Fitting a helical minibinder to a Neisseria adhesin

The surface covered by this binder was a patch of strands and adjoining loop on a Neisseria adhesin. It offered hydrophobic leucine and isoleucine side chains, several negatively charged aspartates, and glycines that left the backbone accessible.

Target sequence: MMKKFLYMFLLFIPLSAYSGTYRVNKTGLLLQTKHLKNGNIQFDIYNSRNSGKNSLVQGVAKLKSGDLEINTDEETGLGYDVDEYIHDKNQCFISIRLDVEKGKKGSLKTSCPKQNELRHLNLPILKIK

Starting binder sequence: MTIEETIEEIRELNRELEAVENGPDAGSPEGIARASAIKADIMYLRKVLVELYNAQHLARQAQ

Modelled complex:
């Protein structure tokens, strides 16, 4: 009884521990990420009003290797360690920084002159799921 | 250990990790174990660096 029940629970538990959805603070934007096997992330930035239907930009952001990055938590003023991922294509620069411990927070920096909502952001992000 | 010393140690360990992962033993059990040990040391020192940054921040606030 107990072994069969435990196996049934394991079959229903998703193994996608490397994806996340983040709210971009002070905006209506969401950032969805998925870690790739090569260490980079696939990302999608979209408007929360139209769940997944209105991608402003999507693509792959490459892990910036070898550099040390410390972000500041706006609520506590304390530093936290991040990995930084860079997407720089089609005149749209995007830097995604994710907390290395649990991936619960980070920041989004954008410079995308052809995308009004992403023209110039430098904002915290918080994982919602 | 100072912030600067911690940064330099992490940089040295990153260079060592690259040499192991690109070296002749990269796929061997010994090379995999060595790379894993170096990664653990780097992760520990990154935590130390954050702690040193926060201690410096708090000290500056007390001034």
């Amino acid at each position: 009884m107990m072994k069969k029940f435990l196996y049934m629970f394991l079959l229903f538990i998703p193994l996608s521990a490397y994806s996340g959805t983040y709210r971009v603070n002070k905006t209506g934007l969401l950032l969805q990420t998925k870690h790739l096997k090569n260490g980079n992330i696939q990302f999608d930035i979209y408007n929360s009003r139209n769940s997944g239907k209105n991608s402003l930009v999507q693509g792959v952001a490459k892990l910036k290797s070898g550099d040390l990055e410390i972000n500041t938590d706006e609520e506590t003023g304390l530093g936290y360690d991040v990995d930084e991922y860079i997407h720089d294509k089609n005149q749209c620069f995007i830097s995604i920084r994710l907390d290395v411990e649990k991936g619960k927070k980070g920041s989004l920096k954008t410079s995308c002159p052809k995308q009004n909502e992403l023209r110039h952001l430098n904002l915290p992000i918080l994982k919602i799921k | 250990m100072t912030i600067e010393e911690t940064i330099e140690e992490i940089r040295e360990l990153n260079r060592e990790l690259e040499a192991v992962e690109n070296g002749p033993d990269a796929g061997s059990p010994e090379g995999i174990a060595r790379a894993s040990a170096i990664k653990a040391d780097i992760m520990y020192l990154r935590k130390v660096l954050v702690e040193l940054y926060n201690a410096q921040h708090l000290a500056r606030q007390a001034q």

The binder had 63 residues, so every higher residue number below belongs to the target. From its first helix, Ile7 and Ile10 rested against the target's Leu68. Its second helix laid Arg46, Val50, Tyr53 and Asn54 along the target's strands.

Nothing was tested at the bench, so the structures and effects on binding are all computed predictions. Each variant was made from and compared with the current lead, the best design up to that point.

The first replacement was His57Leu, in the second helix, where the histidine grazed the target's Gly77 and Leu78. It was predicted to improve binding, and the variant became the current lead. The leucine only brushed Gly77, so the contacts did not explain the gain.

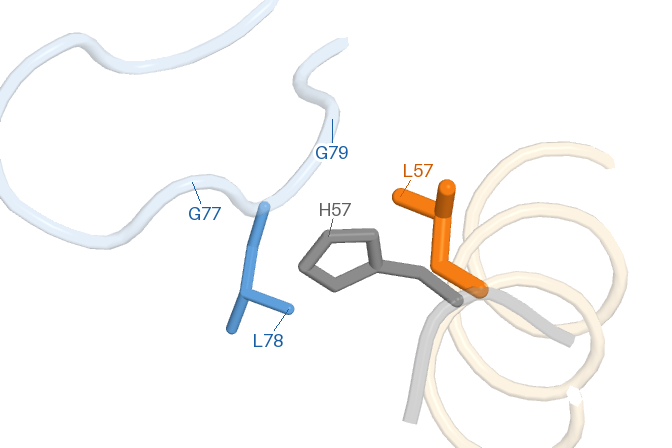
His57Leu beside target Gly77, Leu78 and Gly79, with the old side chain in gray, the new one in orange and target residues in blue. Only one of the repeated predictions is pictured each time, with dashes for its possible hydrogen bonds; the text goes by what most predictions agree on, which may be fewer bonds.

Tyr53Val + Asn54Met changed two neighbors in that helix. Tyr53 lay against the target's Ile70 and Gly79, while Asn54 touched Leu78 and hydrogen-bonded to the Gly79 backbone. The predicted effect was strongly negative, and the binder could not be placed reliably. Valine is much smaller than tyrosine and methionine lacks asparagine's amide, so either could have been responsible.

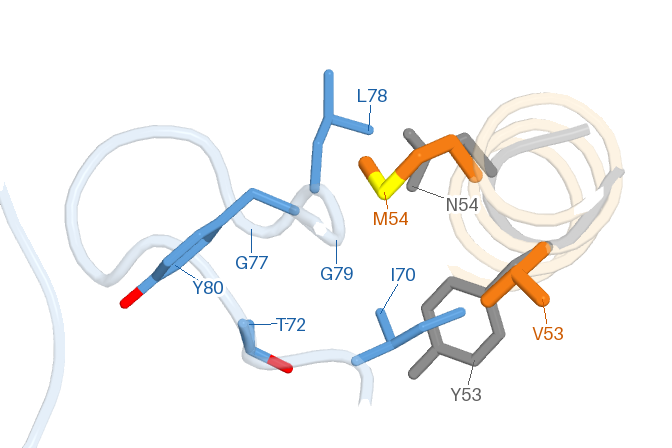
Tyr53Val + Asn54Met overlaid on the earlier pose, near target Ile70, Leu78 and Gly79.

Tyr53His + Asn54Leu + Leu57Arg altered the same pair, along with the leucine next to target Gly77. This was predicted to impair binding severely, leaving no trustworthy bound structure. Leucine's side chain cannot hydrogen-bond to Gly79, a plausible cause, though its effect was not separated from the others.

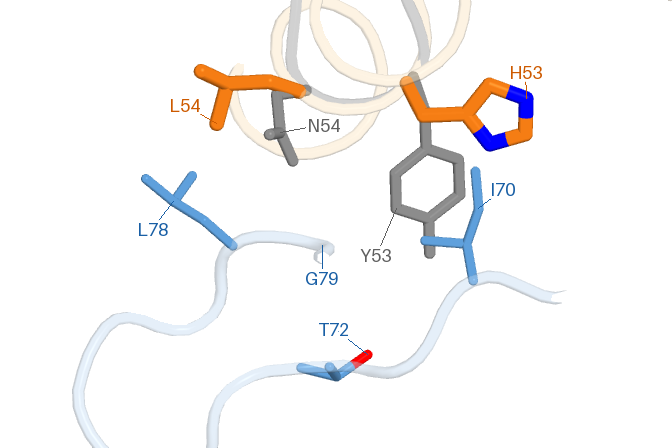
Tyr53His + Asn54Leu overlaid on the earlier pose, near target Ile70, Leu78 and Gly79.

Gln61Arg replaced a residue near the end of the second helix that had no lasting contact with the target. Predicted binding was essentially unchanged, and the current lead stayed. The arginine hydrogen-bonded to the backbone of target Thr76, but such a peripheral bond may do little more than replace one with water.

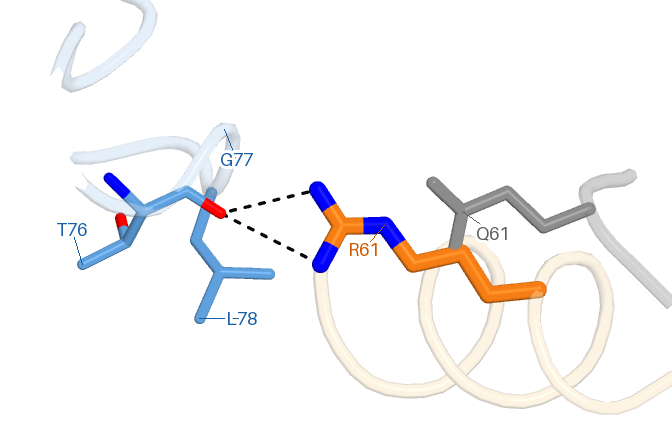
Gln61Arg with target Thr76, Gly77 and Leu78.

Arg46His + Val50Leu came next. Arg46 pressed against target Asp81, formed salt bridges with Asp81 and Asp83, and hydrogen-bonded to the Val82 backbone, while Val50 sat against Tyr80 and Asp81. The predicted effect was a large negative one, with no dependable placement of the binder. Histidine, shorter and mostly uncharged, probably could not serve the two aspartates, although the bulkier leucine may also have mattered.

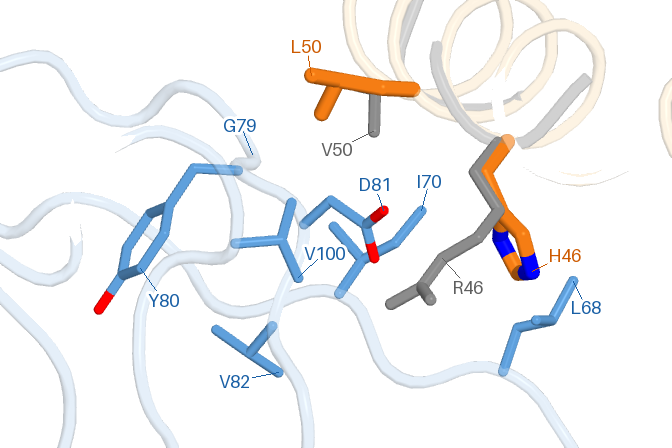
Arg46His + Val50Leu overlaid on the earlier pose, near target Tyr80, Asp81 and Val82.

In Arg11Lys + Tyr53His, the first-helix arginine had formed a salt bridge with target Asp67, and the tyrosine had covered Ile70 and Gly79. The predicted effect was neutral, and neither replacement was kept. Lysine made no stable contact, while histidine still leaned on Ile70. That tolerance suggested His53 was not the main problem in the earlier triple replacement.

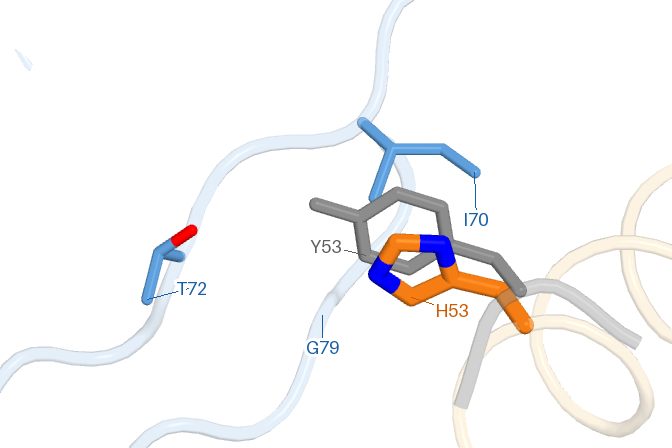
Tyr53His with target Ile70, Thr72 and Gly79.

Leu49Lys + Tyr53Ser + Leu57Phe replaced a second-helix leucine touching target Leu68, the tyrosine over Ile70 and Gly79, and the leucine beside Gly77. The combination was predicted to impair binding and was dropped. Yet Lys49 reached Ile70, the Leu68 backbone and the charge of Asp81, and Phe57 settled against Gly77 and Leu78. Ser53 hardly reached Ile70, so losing the ring may have outweighed those additions.

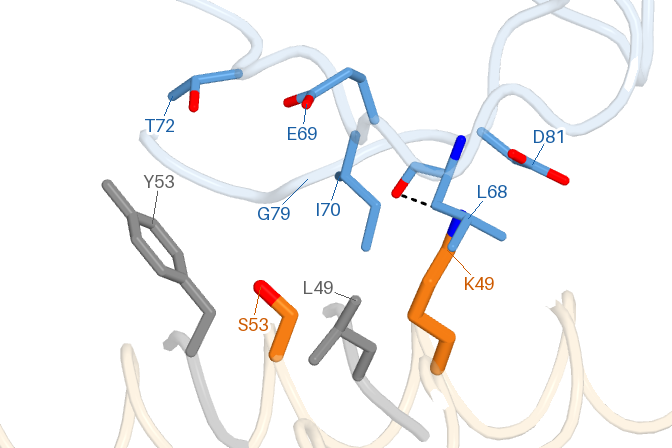
Leu49Lys + Tyr53Ser with target Leu68, Ile70, Gly79 and Asp81.

Ile7Asn changed a first-helix residue that, in the current lead, only skimmed target Leu68. Its predicted effect was negative. Asparagine kept a faint contact, but the binder's Ile10 lost its hold on Leu68. A polar group here may have unsettled the nearby hydrophobic packing.

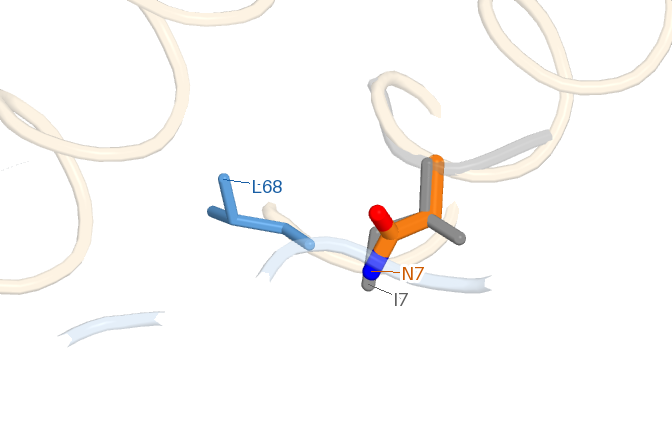
Ile7Asn near target Leu68, with the old binder superimposed on the new pose.

Arg46Asn + Val50Ile + Leu57Asp replaced the arginine bridging target Asp81 and Asp83, the valine against Tyr80 and Asp81, and the leucine near Gly77. It was predicted to impair binding greatly, and no credible complex emerged. Removing a positive charge while adding a negative one probably suited this acidic surface poorly.

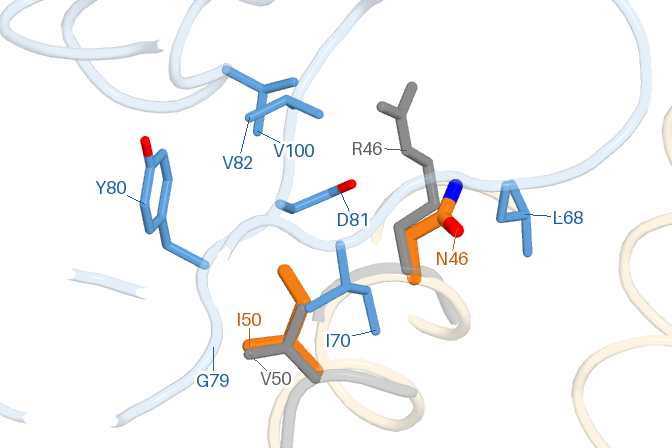
Arg46Asn + Val50Ile overlaid on the earlier pose, near target Tyr80, Asp81 and Val82.

Asn14Tyr + Gly27Gln + Ile38Leu involved the first helix, the loop and the second helix, at positions with no persistent target contact. The predicted effect was positive, and all three entered the current lead. Tyr14 lay against target Gly66, and the binder's Val50 gained contact with Ile70, while Gln27 and Leu38 stayed off the interface. A flat ring fits well over glycine, making tyrosine a likely contributor, but it was not tried alone.

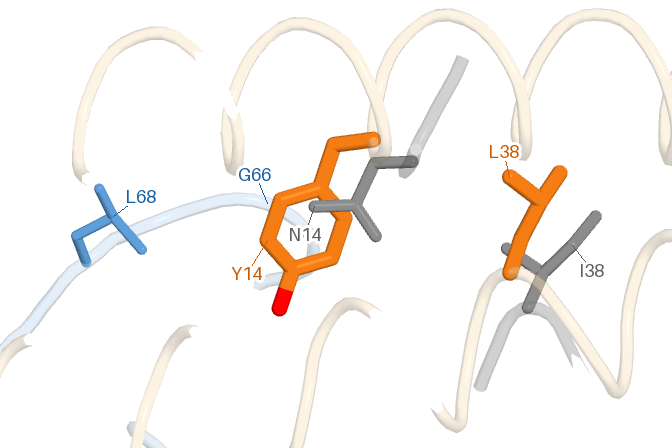
Asn14Tyr + Ile38Leu with target Gly66 and Leu68.

Arg46Gln + Asn54Lys exchanged both the partner of target Asp81 and Asp83 and the amide bonded to Gly79. The predicted effect was sharply negative, with the binder's position left uncertain. Glutamine cannot form salt bridges, and a positive charge at position 54 was apparently no substitute.

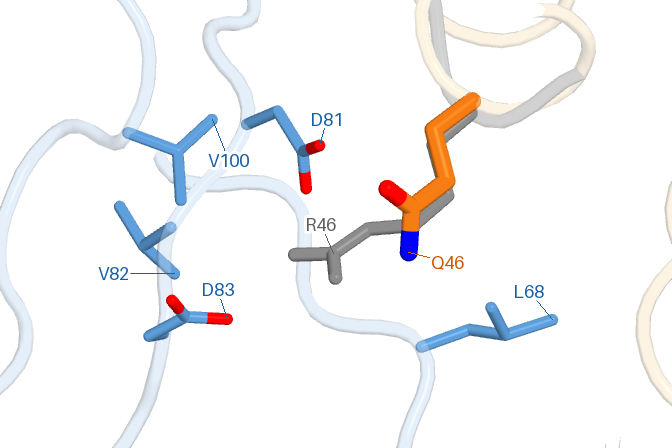
Arg46Gln overlaid on the earlier pose, near target Asp81, Val82 and Asp83.

Ile7Leu + Asn54Phe changed the isoleucine, by then nestled against target Leu68, and the asparagine at Leu78 and Gly79. Together they were predicted to impair binding badly. No reliable structure was available to inspect, but trading a small amide for a large nonpolar ring seemed the more disruptive change.

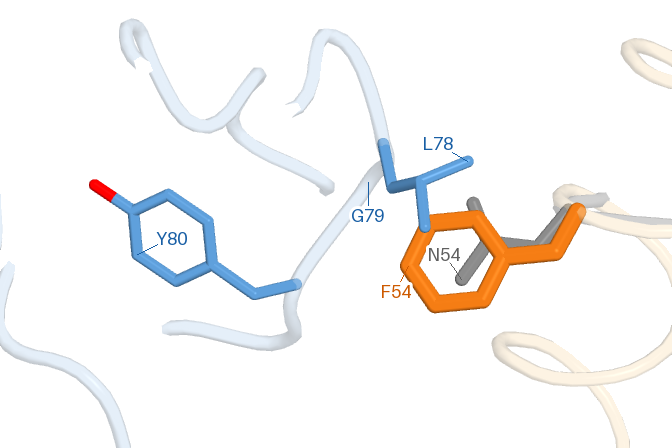
Asn54Phe overlaid on the earlier pose, near target Leu78, Gly79 and Tyr80.

Tyr14Ser + Arg46Asn + Asn54His replaced the ring over target Gly66, the arginine at Asp81 and Asp83, and the amide at Gly79. A strongly negative effect was predicted, without a well-defined bound arrangement. With three parts of the interface altered at once, no single cause could be assigned.

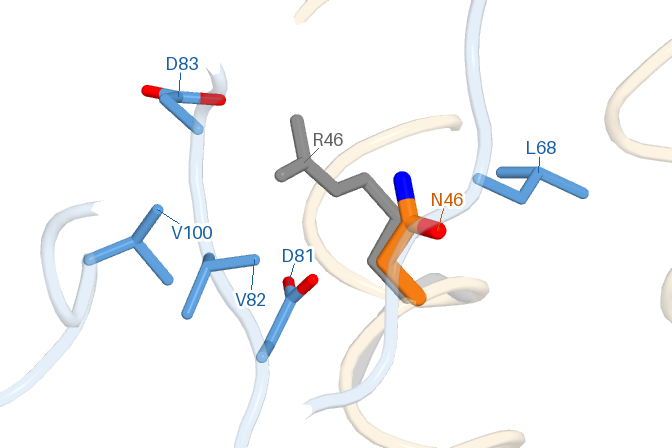
Arg46Asn overlaid on the earlier pose, near target Asp81, Val82 and Asp83.

Ala37Glu added a charge at a second-helix position that did not engage the target. It made no appreciable difference to predicted binding and was not retained. The glutamate found no target partner either, probably because it sat too far away.

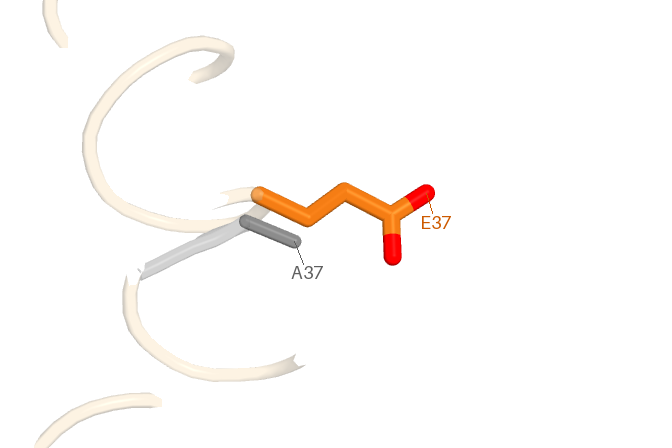
Ala37Glu, with no target residue near enough to be drawn.

Asn22Ser + Leu49Gly changed a first-helix residue outside the interface and a leucine that now rested on target Ile70. The pair was predicted to improve binding and gave a new current lead. Ser22 remained uninvolved, and Gly49 just grazed Leu68. Elsewhere, the binder's Arg11 and Tyr14 both closed against target Asp67, with Arg11 forming a salt bridge. Less bulk at position 49 may have let the first helix settle against the target's loop, though neither replacement was isolated.

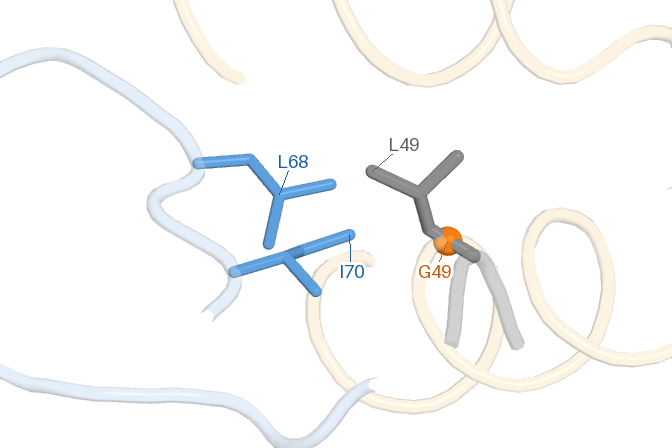
Leu49Gly with target Leu68 and Ile70.

Asn54Tyr changed only the residue touching target Leu78 and hydrogen-bonding to Gly79. It was predicted to impair binding severely, and the binder no longer had a convincing position. Tyrosine can form hydrogen bonds too, so the site probably depended on asparagine's short reach and geometry. That reading fitted every other variant at this position.

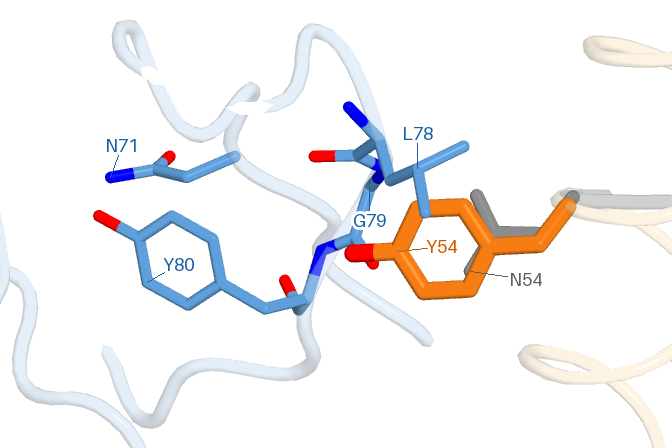
Asn54Tyr overlaid on the earlier pose, near target Leu78, Gly79 and Tyr80.

Tyr14Asn + Gly49Leu + Leu57His restored three starting residues. Tyr14 had covered target Gly66 and Asp67, while Gly49 lightly touched Leu68 and Leu57 skimmed Gly77 and Leu78. The predicted effect was heavily negative. Asn14 still met Gly66, Leu49 returned to Ile70, His57 hydrogen-bonded to the Gly77 backbone, and Ile7 regained Leu68. However, binder positions 11 and 14 no longer pressed against Asp67, and Arg46 lost Leu68, suggesting a poorer fit against the target's loop.

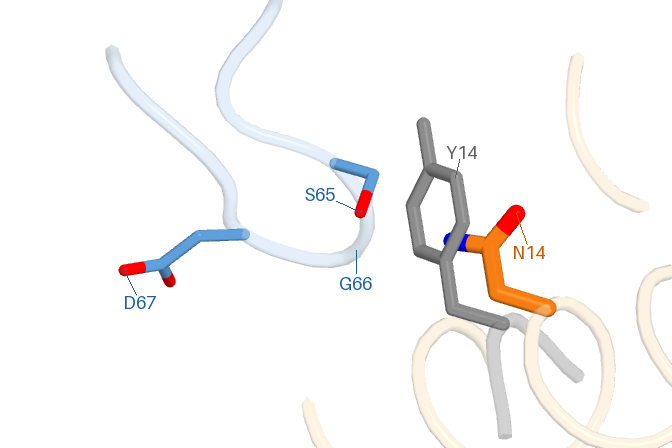
Tyr14Asn with target Ser65, Gly66 and Asp67.

The best design overall carried Asn14Tyr + Asn22Ser + Gly27Gln + Ile38Leu + Leu49Gly + His57Leu. Together these were predicted to improve binding greatly over the start, and the interface was modelled with confidence.

Final binder sequence: MTIEETIEEIRELYRELEAVESGPDAQSPEGIARASALKADIMYLRKVGVELYNAQLLARQAQ

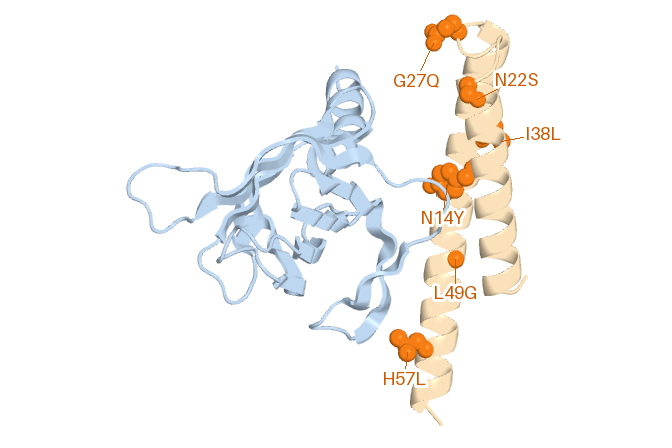
The whole final complex, with the target in pale blue, the binder in pale orange and side chains that differ from the start as orange spheres.

For this target, the predictions favor two polar anchors on the binder's second helix. One is asparagine at position 54, bonded to the backbone of target Gly79. The other is arginine at 46, pairing with Asp81 and Asp83. Every variant lacking either had far poorer predicted binding, although only Asn54 was replaced alone. Around them, the favored arrangement covers the target's hydrophobic residues, with Ile10 on Leu68, Val50 and a ring at position 53 on Ile70, and Leu58 on Leu78.

The predictions also favor leucine at binder position 57 and, on evidence from combined replacements, tyrosine at 14 and glycine at 49, with the first helix lying against target Gly66 and Asp67. They argue against asparagine at position 7 and, less directly, a small polar residue at 53. Extra contacts at the rim are not a dependable gain, and they are unlikely to justify disturbing either anchor.